# Mutating a nanobody against a KilA-N domain-containing protein

The target was a KilA-N domain-containing protein from Halodesulfovibrio sp.

Target sequence: MKRQVELTFNGITALIESDDEGFFNLKDIWKSFKLPDSKRPQNWRDEMRRVLENDAKLRHYGKGRNSKLLADEDAVYAYAGWVQPEFAF

Starting nanobody, numbered sequentially rather than by an antibody scheme: DVQLVESGGGLVQPGGSLRLSCAASESVFRGGFMAWYRQGPGEQRELVAVISGSGSGGYADSVKGRFTISRDNAKNMVYLLMSNLRPEDTAVYYCNRPYAPPWGQGTQVTVSS

A model of the two together, with the target as the first chain:
Amino acid sequence: MKRQVELTFNGITALIESDDEGFFNLKDIWKSFKLPDSKRPQNWRDEMRRVLENDAKLRHYGKGRNSKLLADEDAVYAYAGWVQPEFAF
Amino acid sequence: DVQLVESGGGLVQPGGSLRLSCAASESVFRGGFMAWYRQGPGEQRELVAVISGSGSGGYADSVKGRFTISRDNAKNMVYLLMSNLRPEDTAVYYCNRPYAPPWGQGTQVTVSS
């Protein structure tokens, strides 16, 4: 079932839509908000990221430039908090 | 309308232990990820520990081996067992979903000889 989340970065708000299974592509979020290279999802390496992957809330599919890093709602909000710590407070 | 309440803080000597509790409303808890954060004097809030809905936990390097996060989904409670406390653990401790306002008032932990 498709889901929506509302995200705000640098004062810009957008509704982001999931795939049919409720997962969001973090690379698309990074691109859509024009976030810096340091905030690429692949650079997110803390304990929150690790726990989300172990619980299958963040999943890597595919290879190379066709790869996807898919996140459910919890993982999307956790990524946003990592990108912009004041976003979480 | 208070949706989270942290408790269990206090004054403790170095090497001591405390168990923090977090009571959350059903809407906050919902079997999802919960976390403990702390904010020391003049500091920004930092992640201390996280627990998934299934019970898998993760910890900041500064607390690994000393703190244990756990949850009781039937009671909508999250706990942080803190052992071998150090003065640098002094902070207000908050629980929440990873970054979902609103925040509770927190619970003060003070480690002092």
């Amino acid at each position: 079932m498709k889901r929506q989340v509302e995200l705000t970065f640098n004062g810009i708000t957008a509704l982001i839509e999931s795939d049919d299974e409720g997962f969001f592509n973090l690379k698309d979020i990074w691109k859509s908000f024009k976030l810096p290279d340091s905030k690429r999802p692949q650079n997110w390496r803390d304990e929150m990221r690790r726990v989300l992957e172990n619980d299958a809330k963040l999943r890597h599919y595919g290879k190379g430039r066709n790869s996807k890093l898919l996140a459910d709602e919890d993982a999307v909000y956790a990524y946003a908090g990592w990108v912009q710590p004041e976003f979480a407070f | 309308d208070v949706q989270l309440v942290e408790s269990g803080g206090g004054l403790v000597q170095p090497g001591g232990s405390l168990r923090l509790s977090c009571a959350a409303s059903e809407s906050v808890f919902r079997g999802g990820f919960m976390a403990w954060y702390r904010q020391g004097p003049g500091e920004q809030r930092e992640l201390v520990a996280v627990i998934s809905g299934s019970g898998s936990g993760g910890y900041a390097d500064s607390v690994k081996g000393r703190f244990t996060i756990s949850r009781d989904n039937a009671k909508n409670m999250v706990y942080l067992l803190m052992s071998n406390l150090r003065p640098e653990d002094t902070a207000v401790y908050y629980c929440n979903r990873p970054y979902a306002p609103p925040w509770g008032q927190g619970t003060q932990v003070t480690v002092s000889s």

Every structure and binding outcome described here came from computational prediction, and none was measured.

## CDR2 and CDR1 near target V51 and D74

Step 1. With S56V, the binder was predicted to bind about as before. In CDR2, serine had only grazed target V51, and the more hydrophobic valine did no more. The starting design remained the parent, the best design so far and the basis for the next mutation.

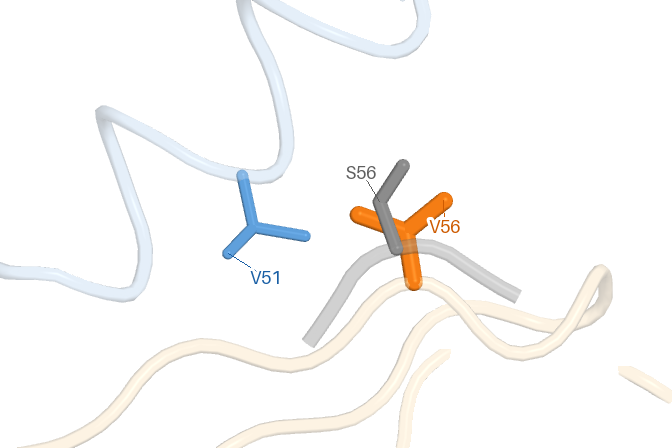
S56V near target V51, with the old side chain gray, the new one orange and the target blue. Each close-up shows one of several predicted models, with close polar atoms joined by dashes; the text follows the consensus of the predictions, so the two can differ.

Step 2. Once G58Q was made, the modelled interaction was weakened. This CDR2 glycine had lightly touched E47 and V51 on a target helix. The glutamine variant could not be placed reliably, so its contacts offered no explanation, and it was dropped.

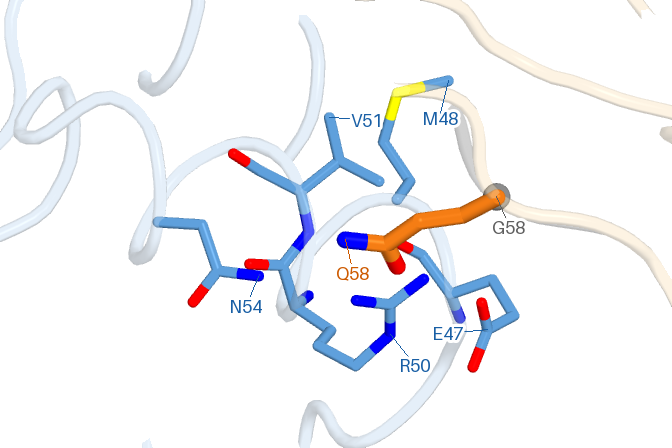
G58Q laid onto the parent's pose, with target E47, M48, R50, V51 and N54.

Step 3. The G32H form was predicted to grip the target about as tightly as the parent. In CDR1, glycine had scarcely reached target D74, whereas histidine packed against it and formed a hydrogen bond. The pose shifted as well, and with no net benefit the mutation was set aside.

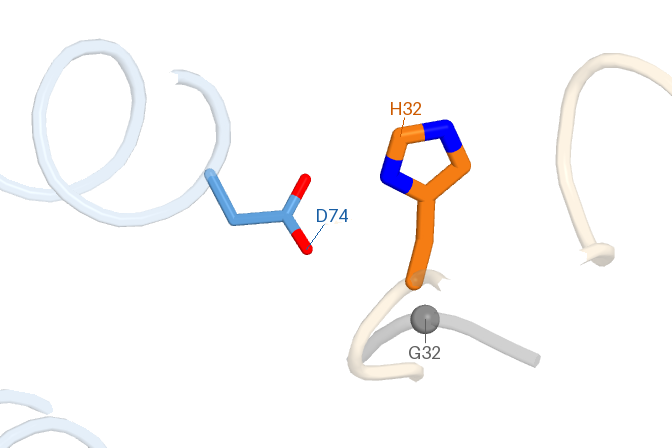
G32H beside target D74.

Step 4. For G58N, the computed binding call was essentially unchanged. Asparagine rested against target V51, which glycine had only brushed, and in the shifted pose binder F33 reached target M48. The extra packing brought no clear advantage, and the parent stayed.

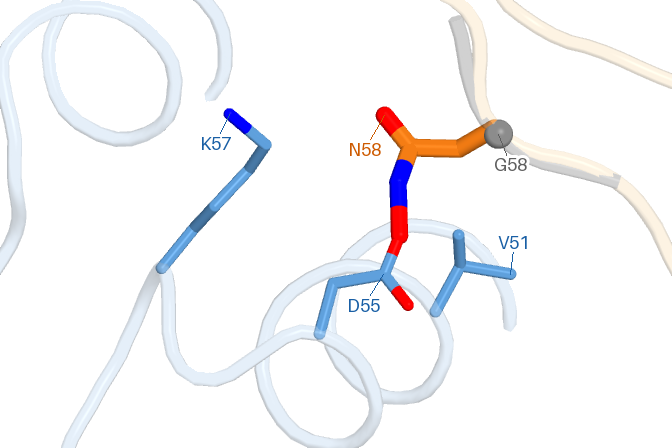
G58N with target V51, D55 and K57, the old binder laid onto the new pose.

## CDR3 and CDR2 along the target helices

Step 5. With P98T in the sequence, predicted affinity was about the same. The CDR3 proline had lain against target M48, while threonine made no lasting contact. The pose moved and binder F33 picked up target M48, which may have offset the loss. Proline was retained.

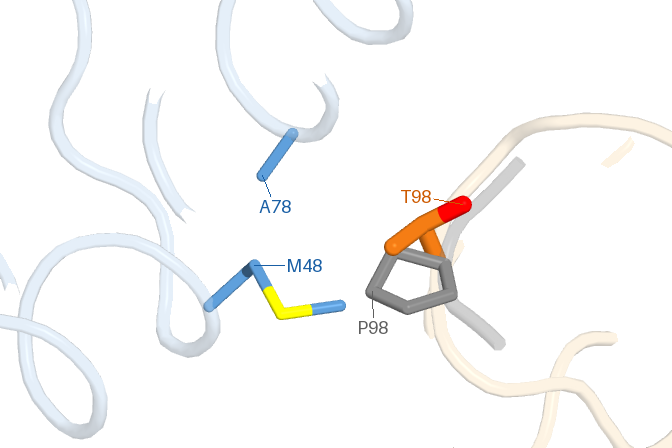
P98T with target M48 and A78.

Step 6. The G57K variant was expected to bind much as the parent did. Although the pose shifted, the long CDR2 lysine merely skimmed target V51, as glycine had. It was not carried forward.

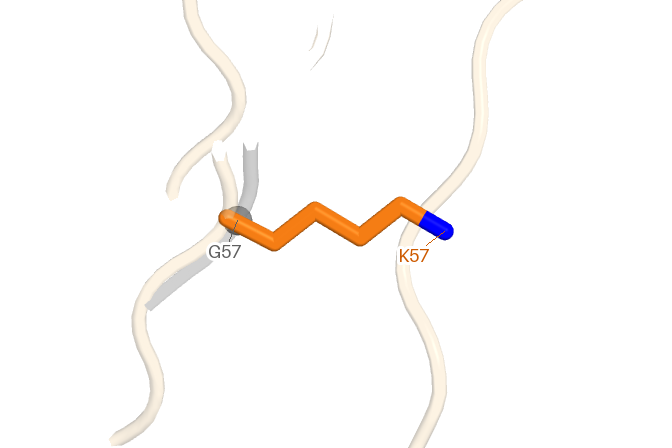
G57K, the old binder laid onto the new pose, with no target residue close enough to draw.

Step 7. Once S56V, G57T and A100R were made together, the predicted interaction was strengthened. Positions 56 and 57 had only grazed target V51. In a shifted pose, V56 packed against target V51 and N54, and T57 made a backbone hydrogen bond with target R50. In CDR3, where alanine had lacked a steady contact, R100 formed salt bridges with target E73 and D74 and lay against target Y77.

Arginine suits acidic residues beside an aromatic ring, but its contribution was not isolated, and S56V alone had been neutral. The triple mutant became the parent.

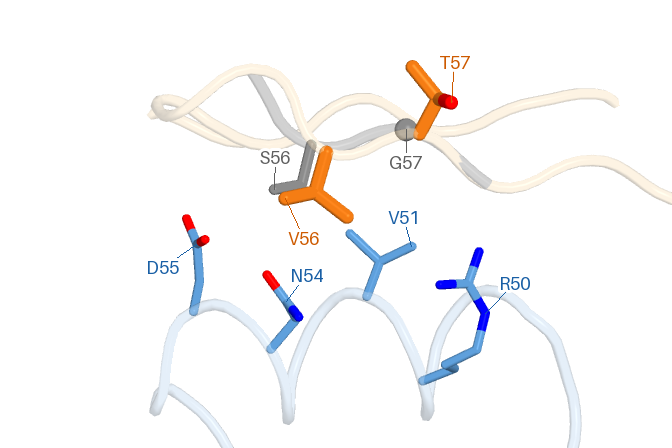
S56V and G57T with target R50, V51, N54 and D55.

## CDR1 and CDR3 around target K57, D74 and G81

Step 8. The F33Q form gripped about as tightly as the new parent in the prediction. The CDR1 phenylalanine had covered target V51, L52, D55 and K57. Glutamine kept the packing with target L52 and K57 and hydrogen-bonded to target D55, while binder Y99 gained target M48. The ring appeared dispensable, but the parent stayed.

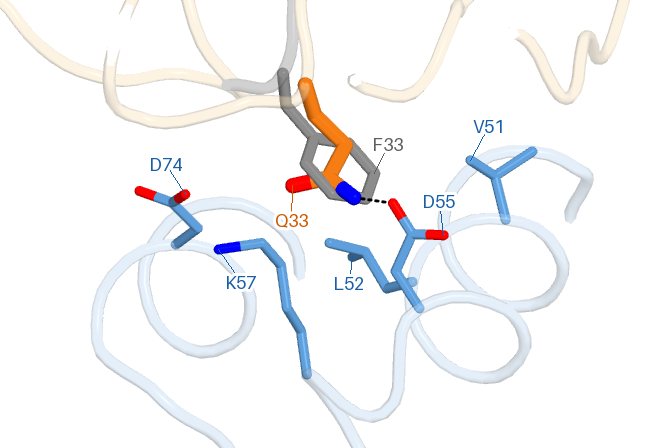
F33Q among target V51, L52, D55, K57 and D74.

Step 9. For Y99N, the computed call was level with the parent. The CDR3 tyrosine had spanned target A78, G81 and A88, of which the shorter asparagine reached only G81. That wider coverage seemed to add little here, though tyrosine was kept.

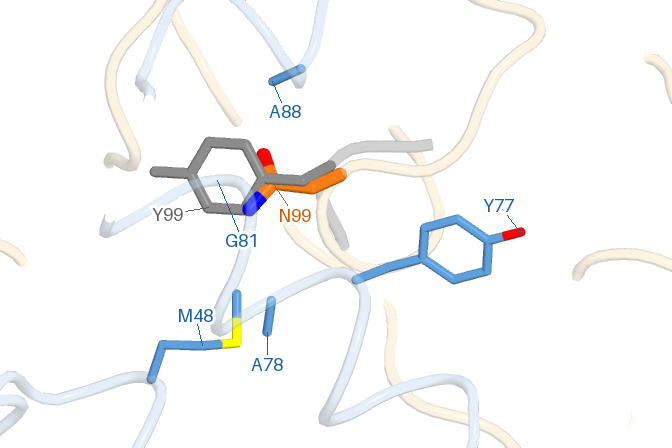
Y99N with target M48, Y77, A78, G81 and A88.

Step 10. With G32H in the current parent, predicted affinity was higher. Glycine had made no steady contact, and histidine again packed against target D74 and hydrogen-bonded to it. This time backbone hydrogen bonds also appeared from binder G31 to target K57 and from binder F33 to target D74, and binder S52 settled against target D55.

The same mutation had been neutral in step 3, so the mutations of step 7 may have positioned CDR1 to engage more fully. H32 was carried forward.

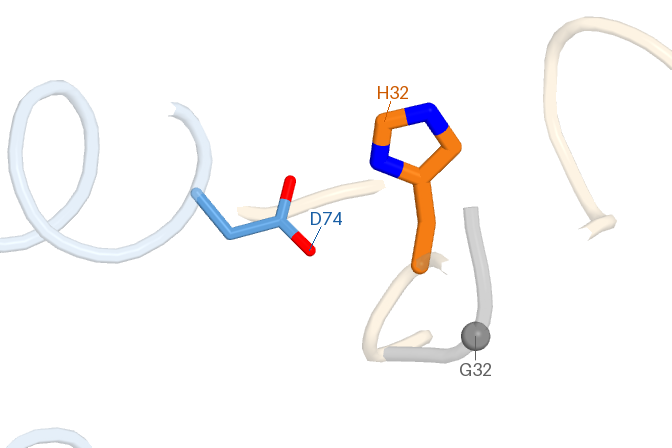
G32H and target D74.

## CDR2 and neighbouring loops, facing target E47 to K57

Step 11. With V50I, G53K and Y99M, the binder was predicted to bind far more loosely. I50 kept valine's packing on target M48 and V51, and K53 leaned on target D55, which glycine had hardly touched. M99 kept target A78, G81 and A88 but lost target M48.

Elsewhere, binder Q44 met target P85 and binder K64 formed a salt bridge with target E47, but CDR1 lost its backbone bonds at G31 and F33 and its H32 packing. That loosening plausibly outweighed the gains, though no single mutation could be blamed. All were dropped.

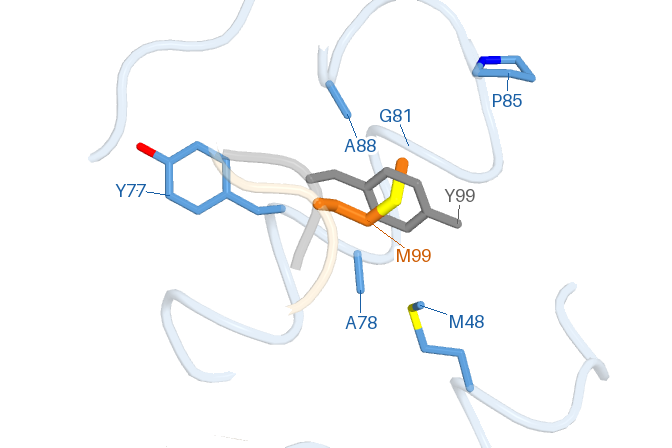
Y99M with target M48, Y77, A78, G81, P85 and A88.

Step 12. Once A35H, G58N and Y59A were made, the modelled interaction was severely undermined. Binder A35 had sat at the edge of target M48, G58 had skimmed target E47, R50 and V51, and Y59 had made a backbone hydrogen bond with target E47. No reliable pose emerged to explain the loss. G58N alone had been tolerated, but in an earlier parent. The set was discarded.

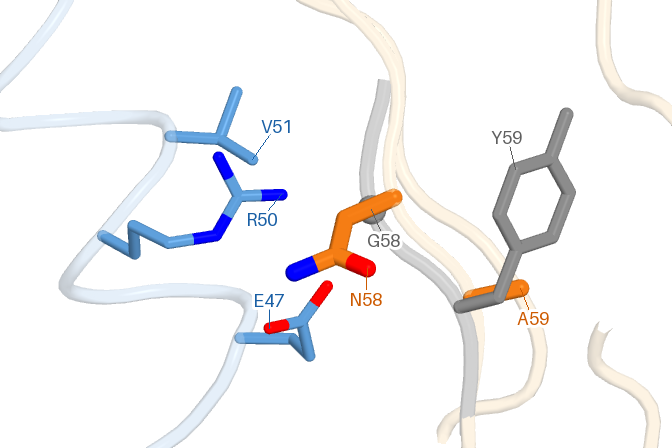
G58N and Y59A laid onto the parent's pose, with target E47, R50 and V51.

Step 13. The F33V form was predicted to grip far more tightly. Valine preserved the packing on target V51, L52 and K57 and the backbone bond to target D74, but gave up target D55. Binder S54 also lost its hydrogen bond to target D55, and binder V56 its packing on target V51.

These losses did not explain the gain. Possibly a compact side chain let CDR1 sit more comfortably than the bulky ring had. V33 joined the parent.

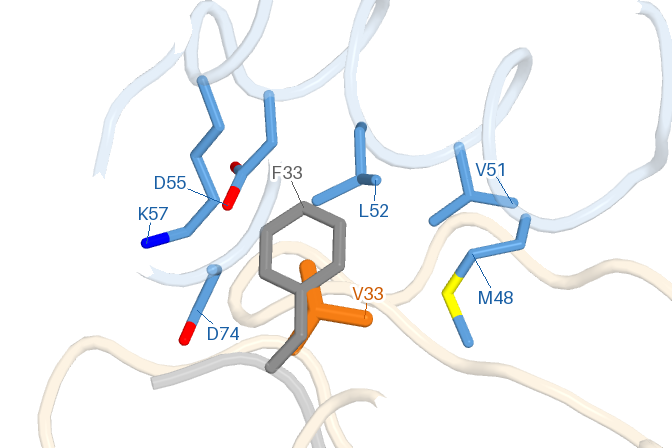
F33V among target M48, V51, L52, D55, K57 and D74.

Step 14. For S54T, Y59R and Y99R together, the computed binding call was weaker than the parent's. Position 54 remained marginal, and R59 lost tyrosine's backbone bond to target E47. R99 kept target G81 but traded packing on target M48 and A78 for a hydrogen bond to the backbone of target P85. Either loss could have mattered, and the parent stood.

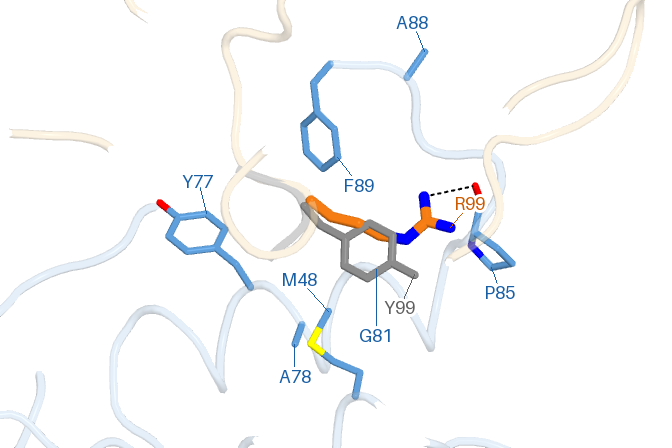
Y99R with target M48, Y77, A78, G81, P85, A88 and F89.

Step 15. With V50S, Y59T and P98H in the sequence, expected affinity was much lower. S50 kept target M48 but lost target V51, and T59 lost the backbone bond to target E47. H98 hydrogen-bonded to target D74 but gave up proline's packing on target M48 and A78.

Binder V33 gained target M48 while losing its backbone bond to target D74, and binder Y99 came off target M48. Polar replacements probably suited this hydrophobic patch poorly, although their effects were not separated. None was kept.

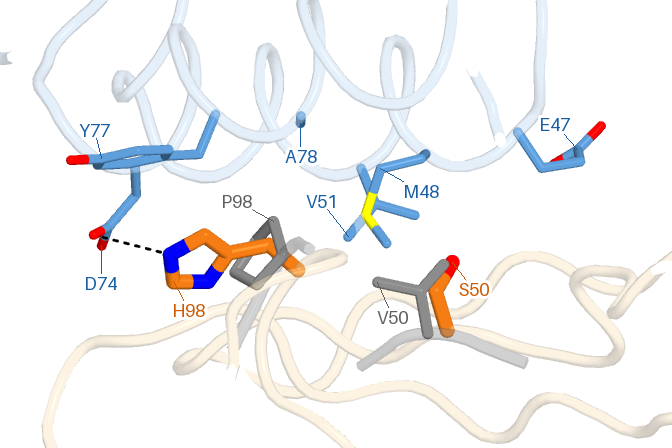
P98H and V50S with target E47, M48, V51, D74, Y77 and A78.

Step 16. The G58E variant was modelled as binding about as before. Glutamate packed against target E47, R50 and V51, all only brushed by glycine, and formed a salt bridge with that arginine. Binder V50 also reached target E47. However, the backbone bonds of binder T57 and Y59 disappeared, and binder D61 approached the like-charged target E47. Gains and losses apparently cancelled, and glycine stayed.

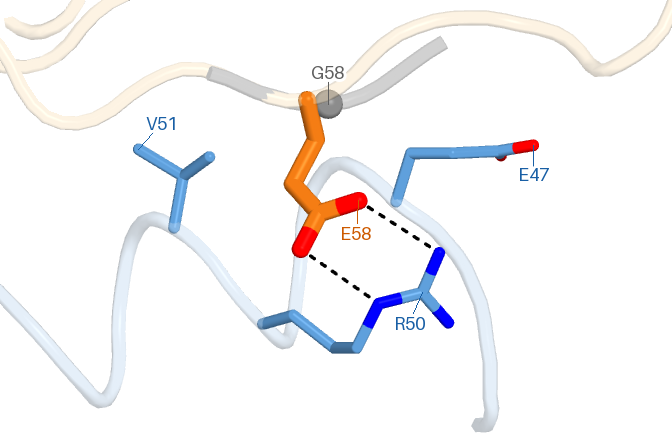
G58E beside target E47, R50 and V51.

## CDR1 and CDR2 around target D55 and D74

Step 17. Once H32N was made, the predicted interaction was greatly weakened. Histidine's packing and hydrogen bond with target D74 gave way to glancing contact with target K57 and D74, and the backbone bonds of binder G31 and V33 vanished. Asparagine can also form hydrogen bonds, so histidine's reach and ring shape probably helped seat the loop. H32 was retained.

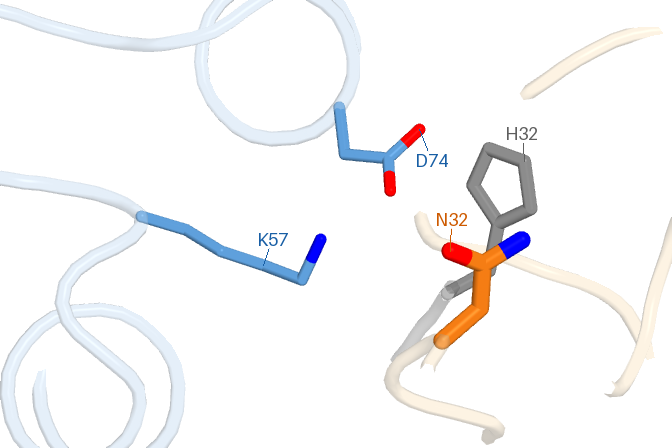
H32N with target K57 and D74.

Step 18. The G53Y form was expected to grip about as tightly as the parent. Despite its size, tyrosine touched target D55 as faintly as glycine had. Binder S54 regained its hydrogen bond to that aspartate without evident benefit, and the parent was unchanged.

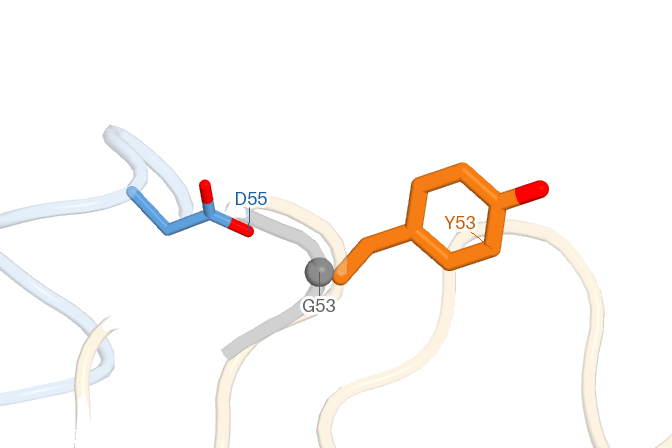
G53Y near target D55.

Step 19. For V33A, the computed binding call matched the parent's closely. Alanine lost the packing on target V51, L52 and K57 but kept the backbone bond to target D74. Binder S54 again bonded to target D55, and binder V56 returned to target V51. These contacts may have compensated, or small size may have mattered more than packing here. Valine stayed.

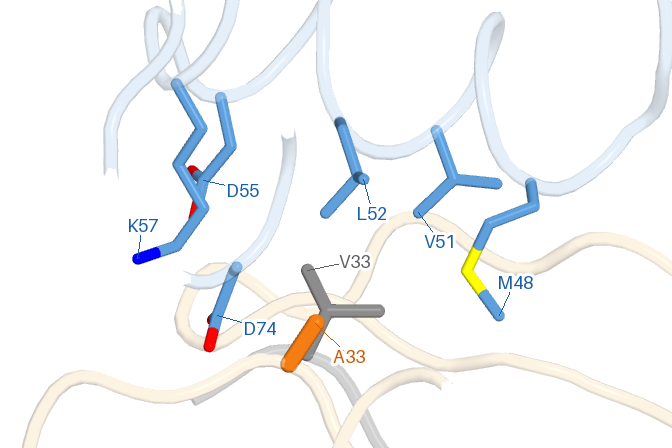
V33A among target M48, V51, L52, D55, K57 and D74.

## The whole interface

The best design came from step 13. It carried G32H, F33V, S56V, G57T and A100R, and was predicted to bind far better than the start, with a confidently modelled interface.

Final sequence: DVQLVESGGGLVQPGGSLRLSCAASESVFRGHVMAWYRQGPGEQRELVAVISGSGVTGYADSVKGRFTISRDNAKNMVYLLMSNLRPEDTAVYYCNRPYRPPWGQGTQVTVSS

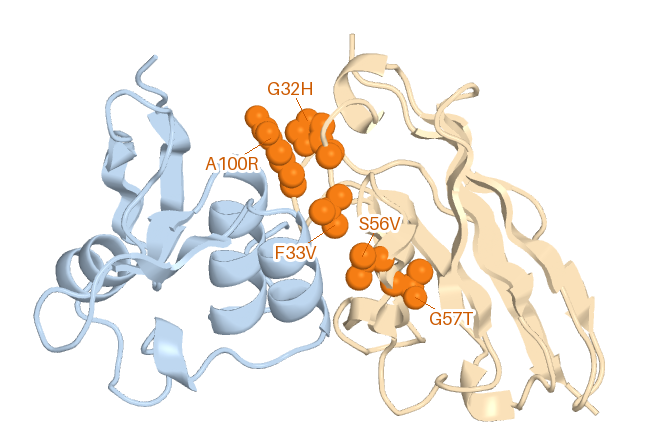
The final complex, with the target pale blue, the binder pale orange and the side chains that differ from the start as orange spheres.

The predictions favored a CDR1 seated against target K57 and D74, with histidine at binder position 32 and backbone hydrogen bonds on either side. Position 33 did best when small: valine far surpassed phenylalanine, alanine matched valine, and glutamine had only matched phenylalanine in an earlier parent.

Histidine helped only once binder V56, T57 and R100 were present. In the final model, this group supplied packing on target N54, a backbone bond to target R50, and a positive side chain against target E73 and Y77.

The favored design also kept hydrophobic or aromatic side chains at binder L47, V50, P98 and Y99 around target M48, along with the backbone bond from binder Y59 to target E47. From the framework, R45 lay against target F89 and W103 bonded to the backbone of target A88.

The predictions argued against asparagine at binder position 32, glutamine at 58, and the tested combinations that replaced V50 or Y59, although neither of those residues was changed alone. Larger side chains introduced singly at 53, 57 or 58 gained nothing. Overall, new side-chain contacts were not favored when they came at the cost of the backbone hydrogen bonds of CDR1 or CDR2.